# Reshaping a minibinder against Lactococcus Pai 1

The binder covers a surface built around a β-strand of protease synthase and sporulation negative regulatory protein Pai 1, from Lactococcus. The strand offers backbone hydrogen bonds and a run of aromatic side chains. Nearby helices add more hydrophobic surface, and charged residues lie around it.

Target sequence: MTALQGLSIETFTETFGEQNPKADLNLYLKTAFSIHKLRQELDNPNNKFYFVFYEEFLVGYTKLKETKIHRNLVHYNTLEVERIYVKKEFQGCGIGKYLLEYACNKGRQLHKDYVYLSVWEKNEKALGFYKSQKFIESGKRVFNLGTLPQNDLIMMKKIGK

Starting minibinder, 94 residues: RLEIAGEYTLPDGERIFPLPPDRRRDGSPPPPPGVIVIDPRGRIRDAPITRDDFRELRRLLRVLDEAQRRGLPRSPRARRARRRLRRVLRRIFA

In silico complex, binder last:
Amino acid sequence: MTALQGLSIETFTETFGEQNPKADLNLYLKTAFSIHKLRQELDNPNNKFYFVFYEEFLVGYTKLKETKIHRNLVHYNTLEVERIYVKKEFQGCGIGKYLLEYACNKGRQLHKDYVYLSVWEKNEKALGFYKSQKFIESGKRVFNLGTLPQNDLIMMKKIGK
Amino acid sequence: RLEIAGEYTLPDGERIFPLPPDRRRDGSPPPPPGVIVIDPRGRIRDAPITRDDFRELRRLLRVLDEAQRRGLPRSPRARRARRRLRRVLRRIFA
Repeated sequence: MTALQGLSIETFTETFGEQNPKADLNLYLKTAFSIHKLRQELDNPNNKFYFVFYEEFLVGYTKLKETKIHRNLVHYNTLEVERIYVKKEFQGCGIGKYLLEYACNKGRQLHKDYVYLSVWEKNEKALGFYKSQKFIESGKRVFNLGTLPQNDLIMMKKIGK
Repeated sequence: RLEIAGEYTLPDGERIFPLPPDRRRDGSPPPPPGVIVIDPRGRIRDAPITRDDFRELRRLLRVLDEAQRRGLPRSPRARRARRRLRRVLRRIFA
């Protein structure tokens, strides 16, 4: 558990640490990546963690979550990309695309209708990337970084038909 | 070359999660890799492991994954890999 906690904290801090107030970041880290929270995530069979290696080195990871959405009186089975992280020194090398294609293929193997994710509305780089991968803005939700509410955009890609 | 590793599920339902080592940017020694094992009842065990044990676990899980992809989960090679995997895990969690 401590190894997964350390990995999660390090990867999140490397991705978001320079762009966010330290107090809100630290509060989020203590709650979201507590041993108790991570144990709950692993205990849920709908949560899957995948690690990307370049040779022996971790260069990224994703957390996928099986879920359902209700749309137009129809239940759709979905796969959420809840976390997608690429280490800073490996960004721009196609690893994010590789992880998203992996997630889409997993969704197809699991007979899901959609893959979806949320992204901070002001993260223009990530938004451009997801649009380039054929994700479509399909809604909004609030994400709390500690006590700081942020507006996230829901991005969806249809993978079933 | 890029490689993705997730959990591996044994035939008895046990789920195995090798946790990779991570490189520190300041040149300090990286934290040790780990392993998480989830039994069929959902009980979670974890431990730090040596880099040699991490390499061995990855090698064994790669053999087992390949055997499953080929439709040969009961081959002698797959059976040897499962036996060795269980010995390694018993030593780690002894």

All structures and binding effects described here are computed, and none is measured in the laboratory.

In the starting model, the binder's first strand pairs with the target strand, with binder Glu3 and Ala5 making backbone hydrogen bonds to target Phe53 and Phe51. The binder's third, fourth and fifth strands, its first helix and several loop residues meet the surrounding surface. Each round makes one mutation in the best design so far and is judged against that design.

## Round 1: I44A

Shortening Ile44, on the binder's fifth strand, to alanine is predicted to diminish binding. The isoleucine only grazes target Arg39 and Asp43, yet the variant cannot be placed reliably on the target. Such light contacts explain little, though the larger side chain may support the binder's own fold.

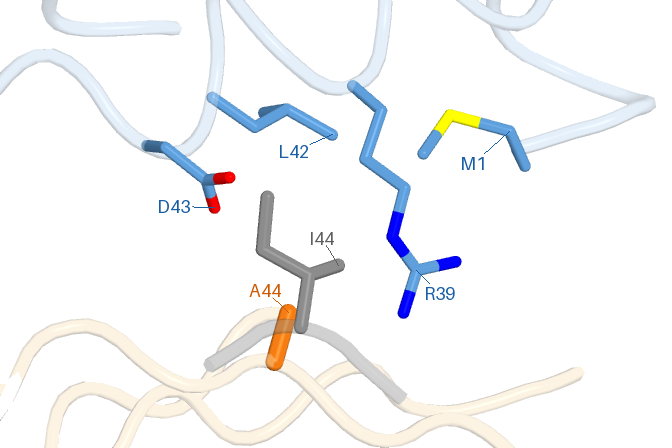
I44A near target Met1, Arg39, Leu42 and Asp43, with the old side chain in gray, the new one in orange and target residues in blue. Each close-up shows one of several predicted models, with close polar atoms joined by dashes; the description keeps to bonds found in a majority of the models.

## Round 2: I38V

With I38V, on the fourth strand, the design ranks about the same. Isoleucine rests against target Leu42, whereas valine, one carbon smaller, hardly reaches it. Binder Arg55 also loses its packing against target Glu56. Neither loss seems costly, but without a gain the starting design stays.

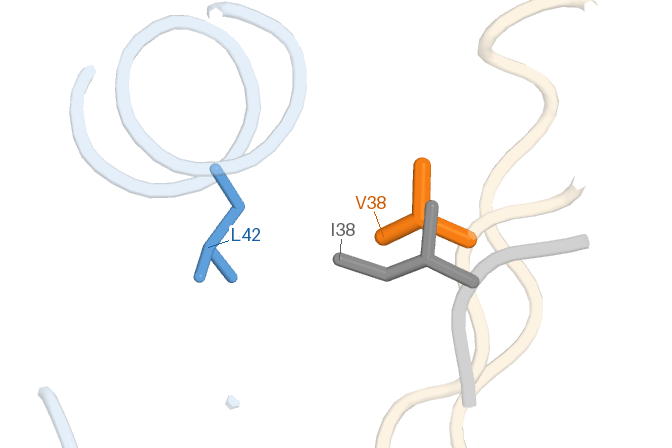
I38V beside target Leu42.

## Round 3: D46L

The fifth-strand mutation D46L is computed to be unfavorable. Asp46 lies against target Met1 and forms a hydrogen bond to its backbone. Leucine is similar in shape, but its side chain cannot make that bond, which may be why the variant has no dependable modelled position.

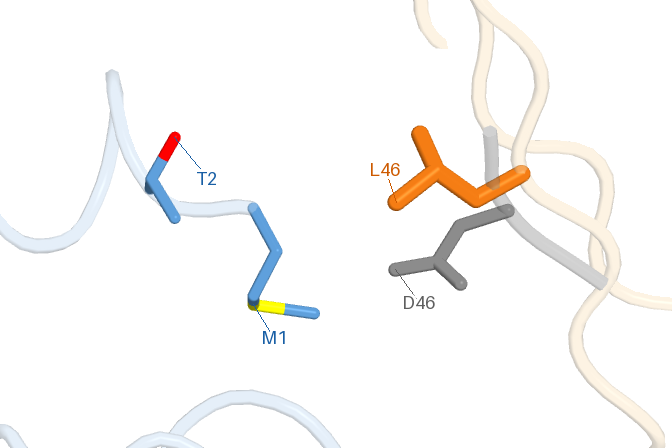
D46L with target Met1 and Thr2.

## Round 4: I44D

Aspartate at binder position 44 ranks worse. The light touch of isoleucine on target Arg39 and Asp43 gives way to an uncertain complex. A carboxylate could in principle pair with the arginine, but it would also sit near the acidic Asp43. Taken with I44A, the simpler inference is that this position needs hydrophobic bulk.

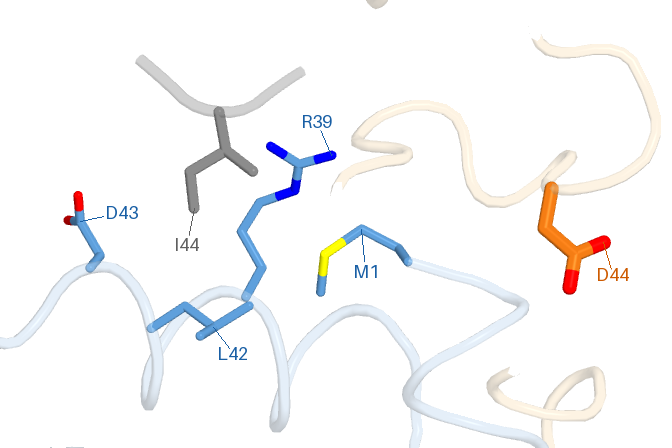
I44D laid onto the earlier design's pose, near target Met1, Arg39, Leu42 and Asp43.

## Round 5: D46Y

The calculation disfavors D46Y. Aspartate's contacts with target Met1 have no clear replacement, since the variant's placement is unreliable. Tyrosine can form hydrogen bonds, but its hydroxyl sits at the far end of a large ring. Both this result and D46L suggest that a short, acidic side chain suits the site.

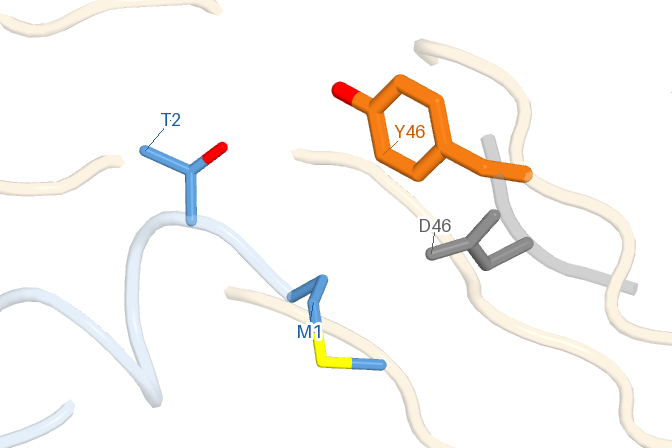
D46Y beside target Met1 and Thr2.

## Round 6: G6Y

The modelled interaction gets weaker with G6Y, in the loop after the binder's first strand. Glycine just brushes target Phe49 and Tyr50, and the variant yields no trustworthy arrangement. Aromatic neighbors do not guarantee room for another ring: tyrosine may crowd the site, or the loop may need glycine's backbone freedom.

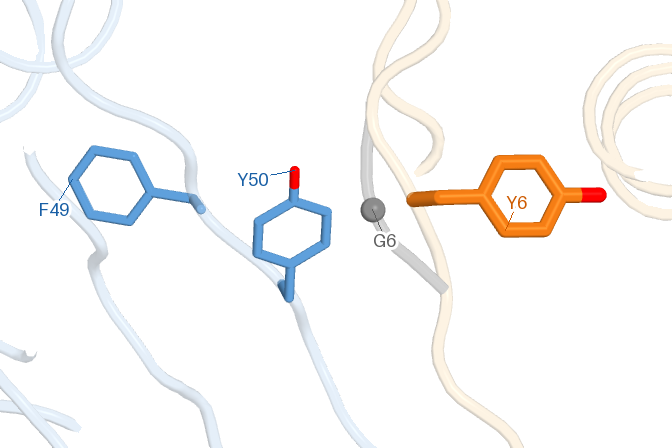
G6Y with target Phe49 and Tyr50.

## Round 7: F54L

In the binder's first helix, F54L is predicted to diminish binding. Binder Phe54 sits against target Phe53, while the leucine variant's position is left in doubt. Leucine is also hydrophobic, so the broad, flat face of the ring is probably what matters.

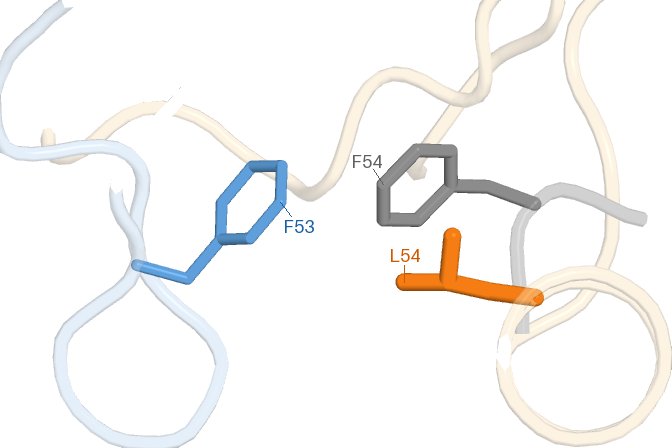
F54L beside target Phe53.

## Round 8: R15E

The charge reversal R15E, on the third strand, ranks worse. Arg15 lies near the similarly charged target Lys48, so glutamate might seem the better partner, but no convincing complex emerges. That contact does not explain the result. One possibility is repulsion from binder Glu7, which already pairs with the same lysine.

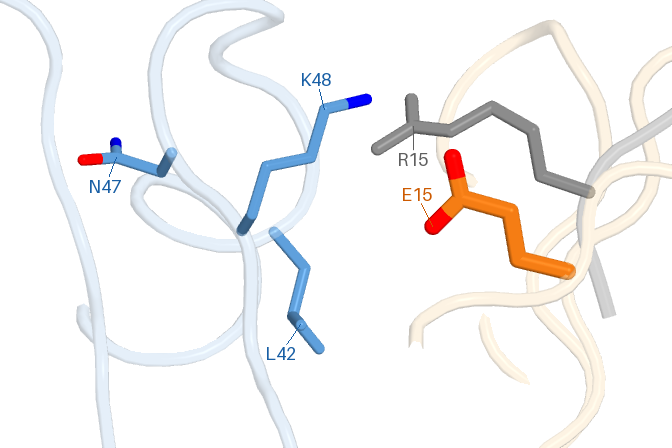
R15E near target Leu42, Asn47 and Lys48.

## Round 9: E7Y

Replacing the binder's loop residue Glu7 with tyrosine is computed to be unfavorable. Glutamate forms a salt bridge with target Lys48, which a neutral ring cannot reproduce. The variant's geometry is too uncertain to interpret, but loss of the charge pair is a plausible cause.

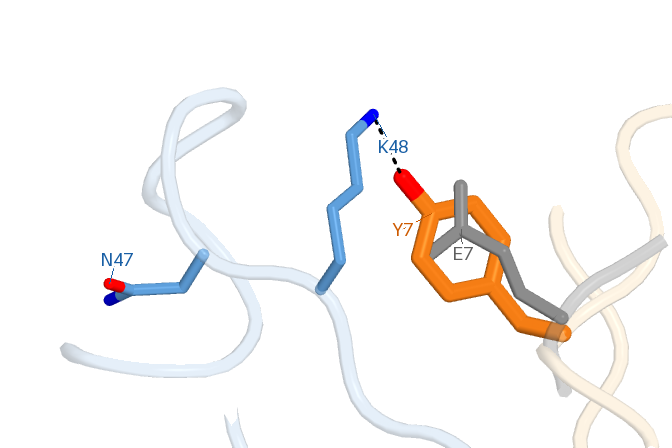
E7Y with target Asn47 and Lys48.

## Round 10: R58P

R58P, in the first helix, is disfavored by the calculation. Arg58 leans on target Phe53, and with proline the binder has no well-defined placement. Proline lacks both arginine's reach and the backbone NH used in helical hydrogen bonding, so it may cost the contact and distort the helix. The starting design remains the best so far.

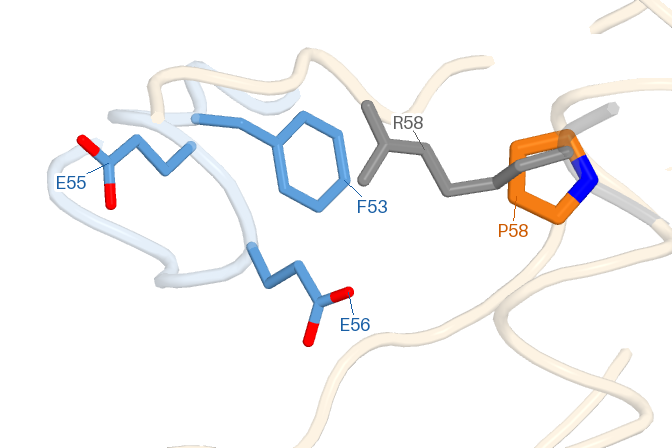
R58P laid onto the earlier design's pose, near target Phe53, Glu55 and Glu56.

## Round 11: D22Q

The loop mutation D22Q leaves predicted binding essentially unchanged. Asp22 forms a salt bridge with target Lys87 but lies close to the negative charge of target Glu10. Glutamine gives up the bridge, hydrogen-bonds to Glu10 and touches target Leu7 and Leu58. Elsewhere, binder Arg1 loses its backbone hydrogen bond with target Glu55. Gains and losses appear to cancel, and Asp22 stays.

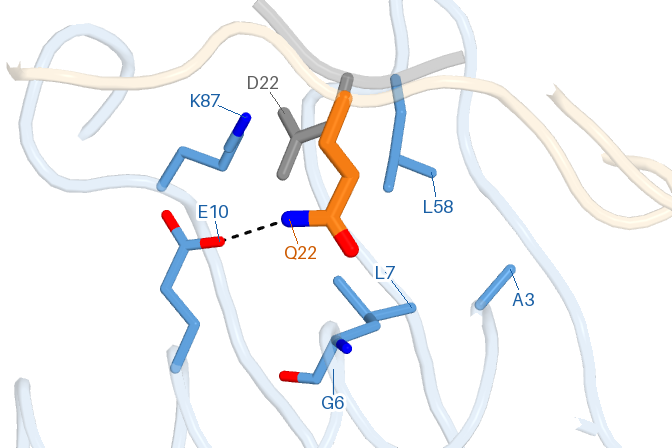
D22Q among target residues including Leu7, Glu10, Leu58 and Lys87.

## Round 12: R25H

Further along that loop, R25H ranks about level with the best design so far. Arginine's salt bridge to target Glu14 is replaced by a glancing contact with target Glu89, and binder Pro20 no longer packs against target Phe51. The bridge may be worth little, as is common where water competes for the charges. The mutation is not kept.

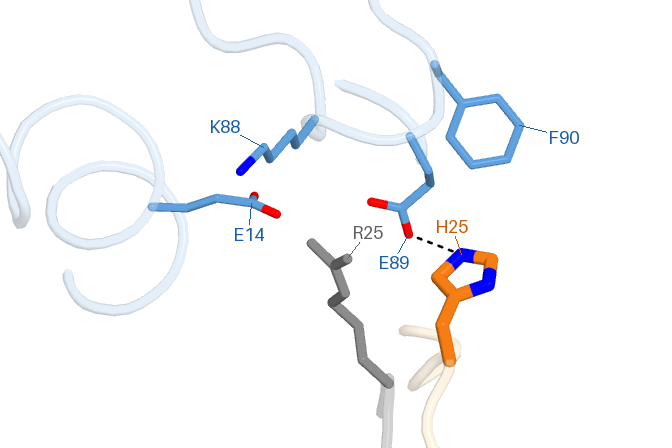
R25H with target Glu14, Lys88, Glu89 and Phe90.

## Round 13: F17L

On the third strand, F17L is predicted to boost binding greatly. Phenylalanine contacts target Leu42, on a helix, whereas leucine settles against target Phe51, on the strand that the binder pairs with. Binder Arg55 loses its packing against target Glu56. The smaller, branched side chain may let the binder seat better on the aromatic surface. The same substitution ranks worse at position 54, which shows how much the surroundings matter. F17L is carried forward.

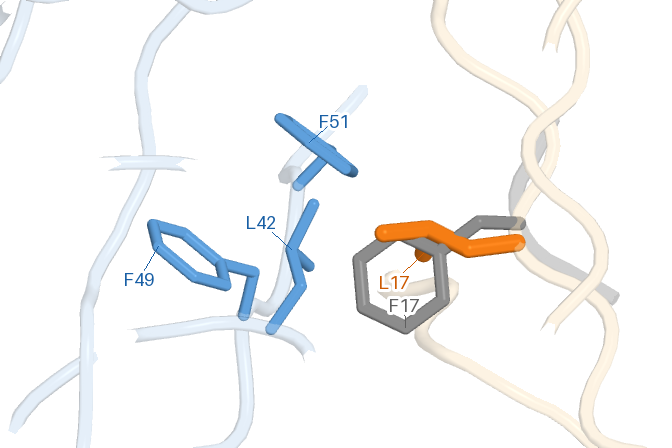
F17L near target Leu42, Phe49 and Phe51.

## Round 14: I44V

Adding I44V to the F17L design makes the modelled interaction weaker. In this background Ile44 presses against target Arg39, and valine does too. The losses lie elsewhere: binder Ile36 leaves target Met1, and the salt bridges from binder Asp46 to target Arg39 and from binder Arg25 to target Glu14 disappear. Isoleucine's full bulk may hold this region in position, an inference that also fits the alanine and aspartate variants. Ile44 is retained.

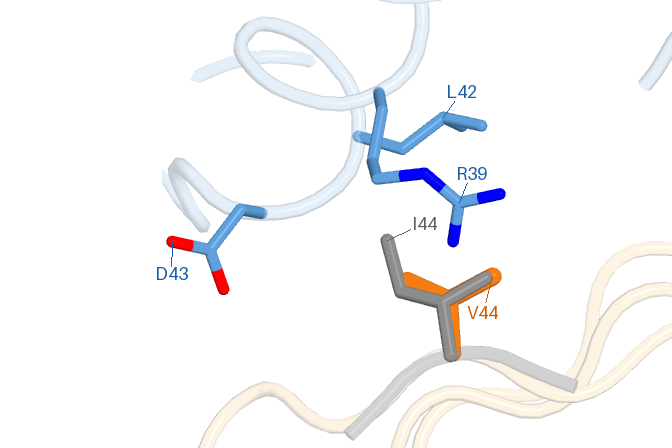
I44V with target Arg39, Leu42 and Asp43.

## Round 15: L19V

The third-strand mutation L19V is favored by the calculation. Leucine contacts target Leu4 and Phe51, while valine nestles against target Ala3 and Leu4, and binder Asp22 gains contact with target Leu7. Valine is well suited to β-strands, and its shorter reach may let the target's first helix come closer, with binder Leu17 available to cover Phe51. The best design so far now carries F17L and L19V.

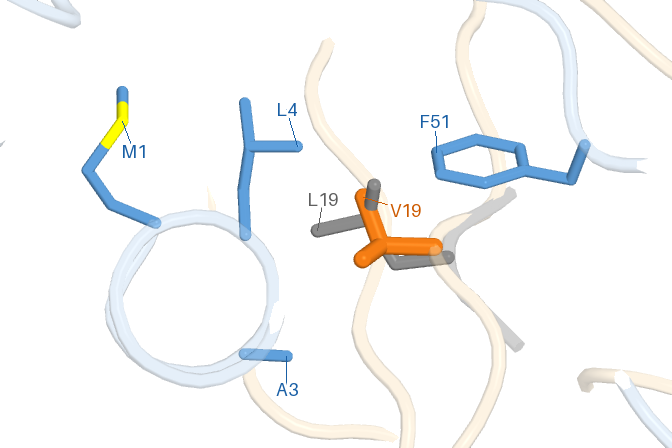
L19V near target Met1, Ala3, Leu4 and Phe51.

## Round 16: I4V

I4V, on the first strand, is computed to be roughly neutral. Both side chains fit among target Tyr50, Val52, Tyr98 and Tyr102, suggesting that either branched hydrophobic residue will serve. A new salt bridge between binder Arg58 and target Glu56 brings no clear net benefit, and Ile4 stays.

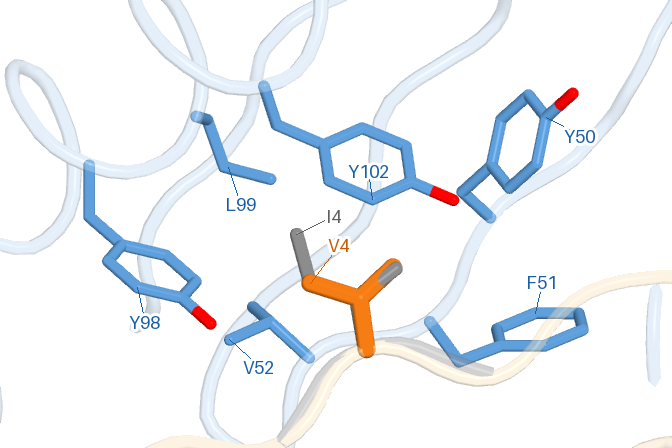
I4V among target residues including Tyr50, Val52, Tyr98 and Tyr102.

## Round 17: A5Q

With A5Q, also on the first strand, the design ranks better. Ala5 makes a backbone hydrogen bond with target Phe51 but by now lacks the contact with target Phe53 that it has in the starting model. Glutamine keeps the bond and reaches the Phe53 ring. The gain probably comes from this packing, since even a polar side chain can lay its methylene groups or flat amide against an aromatic face. A5Q is kept.

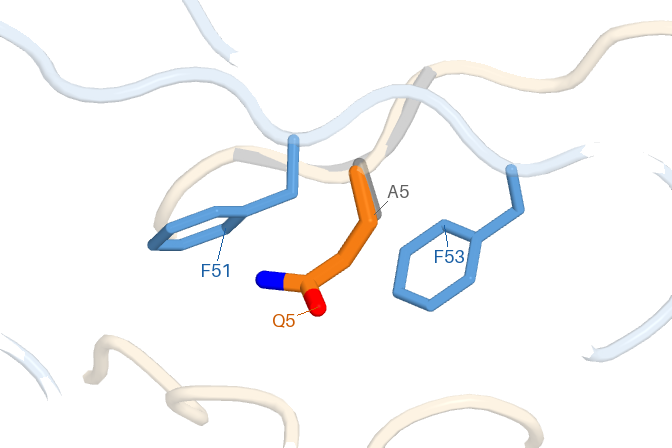
A5Q beside target Phe51 and Phe53.

## The design with A5Q, F17L and L19V

The best design overall combines A5Q, F17L and L19V. It ranks far better than the start, and its interface is predicted with confidence.

Final sequence: RLEIQGEYTLPDGERILPVPPDRRRDGSPPPPPGVIVIDPRGRIRDAPITRDDFRELRRLLRVLDEAQRRGLPRSPRARRARRRLRRVLRRIFA

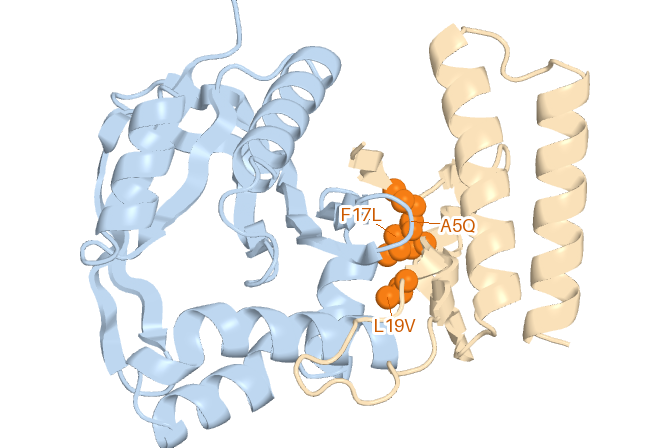
The whole final complex, with the target in pale blue, the binder in pale orange and the side chains changed by A5Q, F17L and L19V as orange spheres.

## What this target wants from a binder

The predictions favor a binder that pairs with the target strand through the backbone at positions 3 and 5 and covers the hydrophobic surface around it. Binder Leu2 and Ile4 occupy the patch around target Val52 and Tyr98, with valine tolerated at position 4. Target Phe53 is covered by binder Gln5, Pro20, Phe54 and Arg58, with glutamine preferred to alanine at 5 and a ring preferred to leucine at 54.

On the third strand, fit appears to count for more than size. Leucine at binder position 17, which contacts target Phe49 and Phe51 in the final model, gives the largest predicted gain, and valine at 19 suits target Ala3 and Leu4. Around this core, the predictions favor binder Ile44 against target Arg39, Asp46 engaging target Met1 and Arg39, and Glu7 paired with target Lys48. They also favor keeping binder Arg15, which in the final model hydrogen-bonds to the backbone of target Leu42.

The changes to avoid, by these predictions, are smaller side chains at binder position 44, bulky neutral replacements for the acids at 7 and 46, a large ring at 6, charge reversal at 15 and proline in the helix at 58.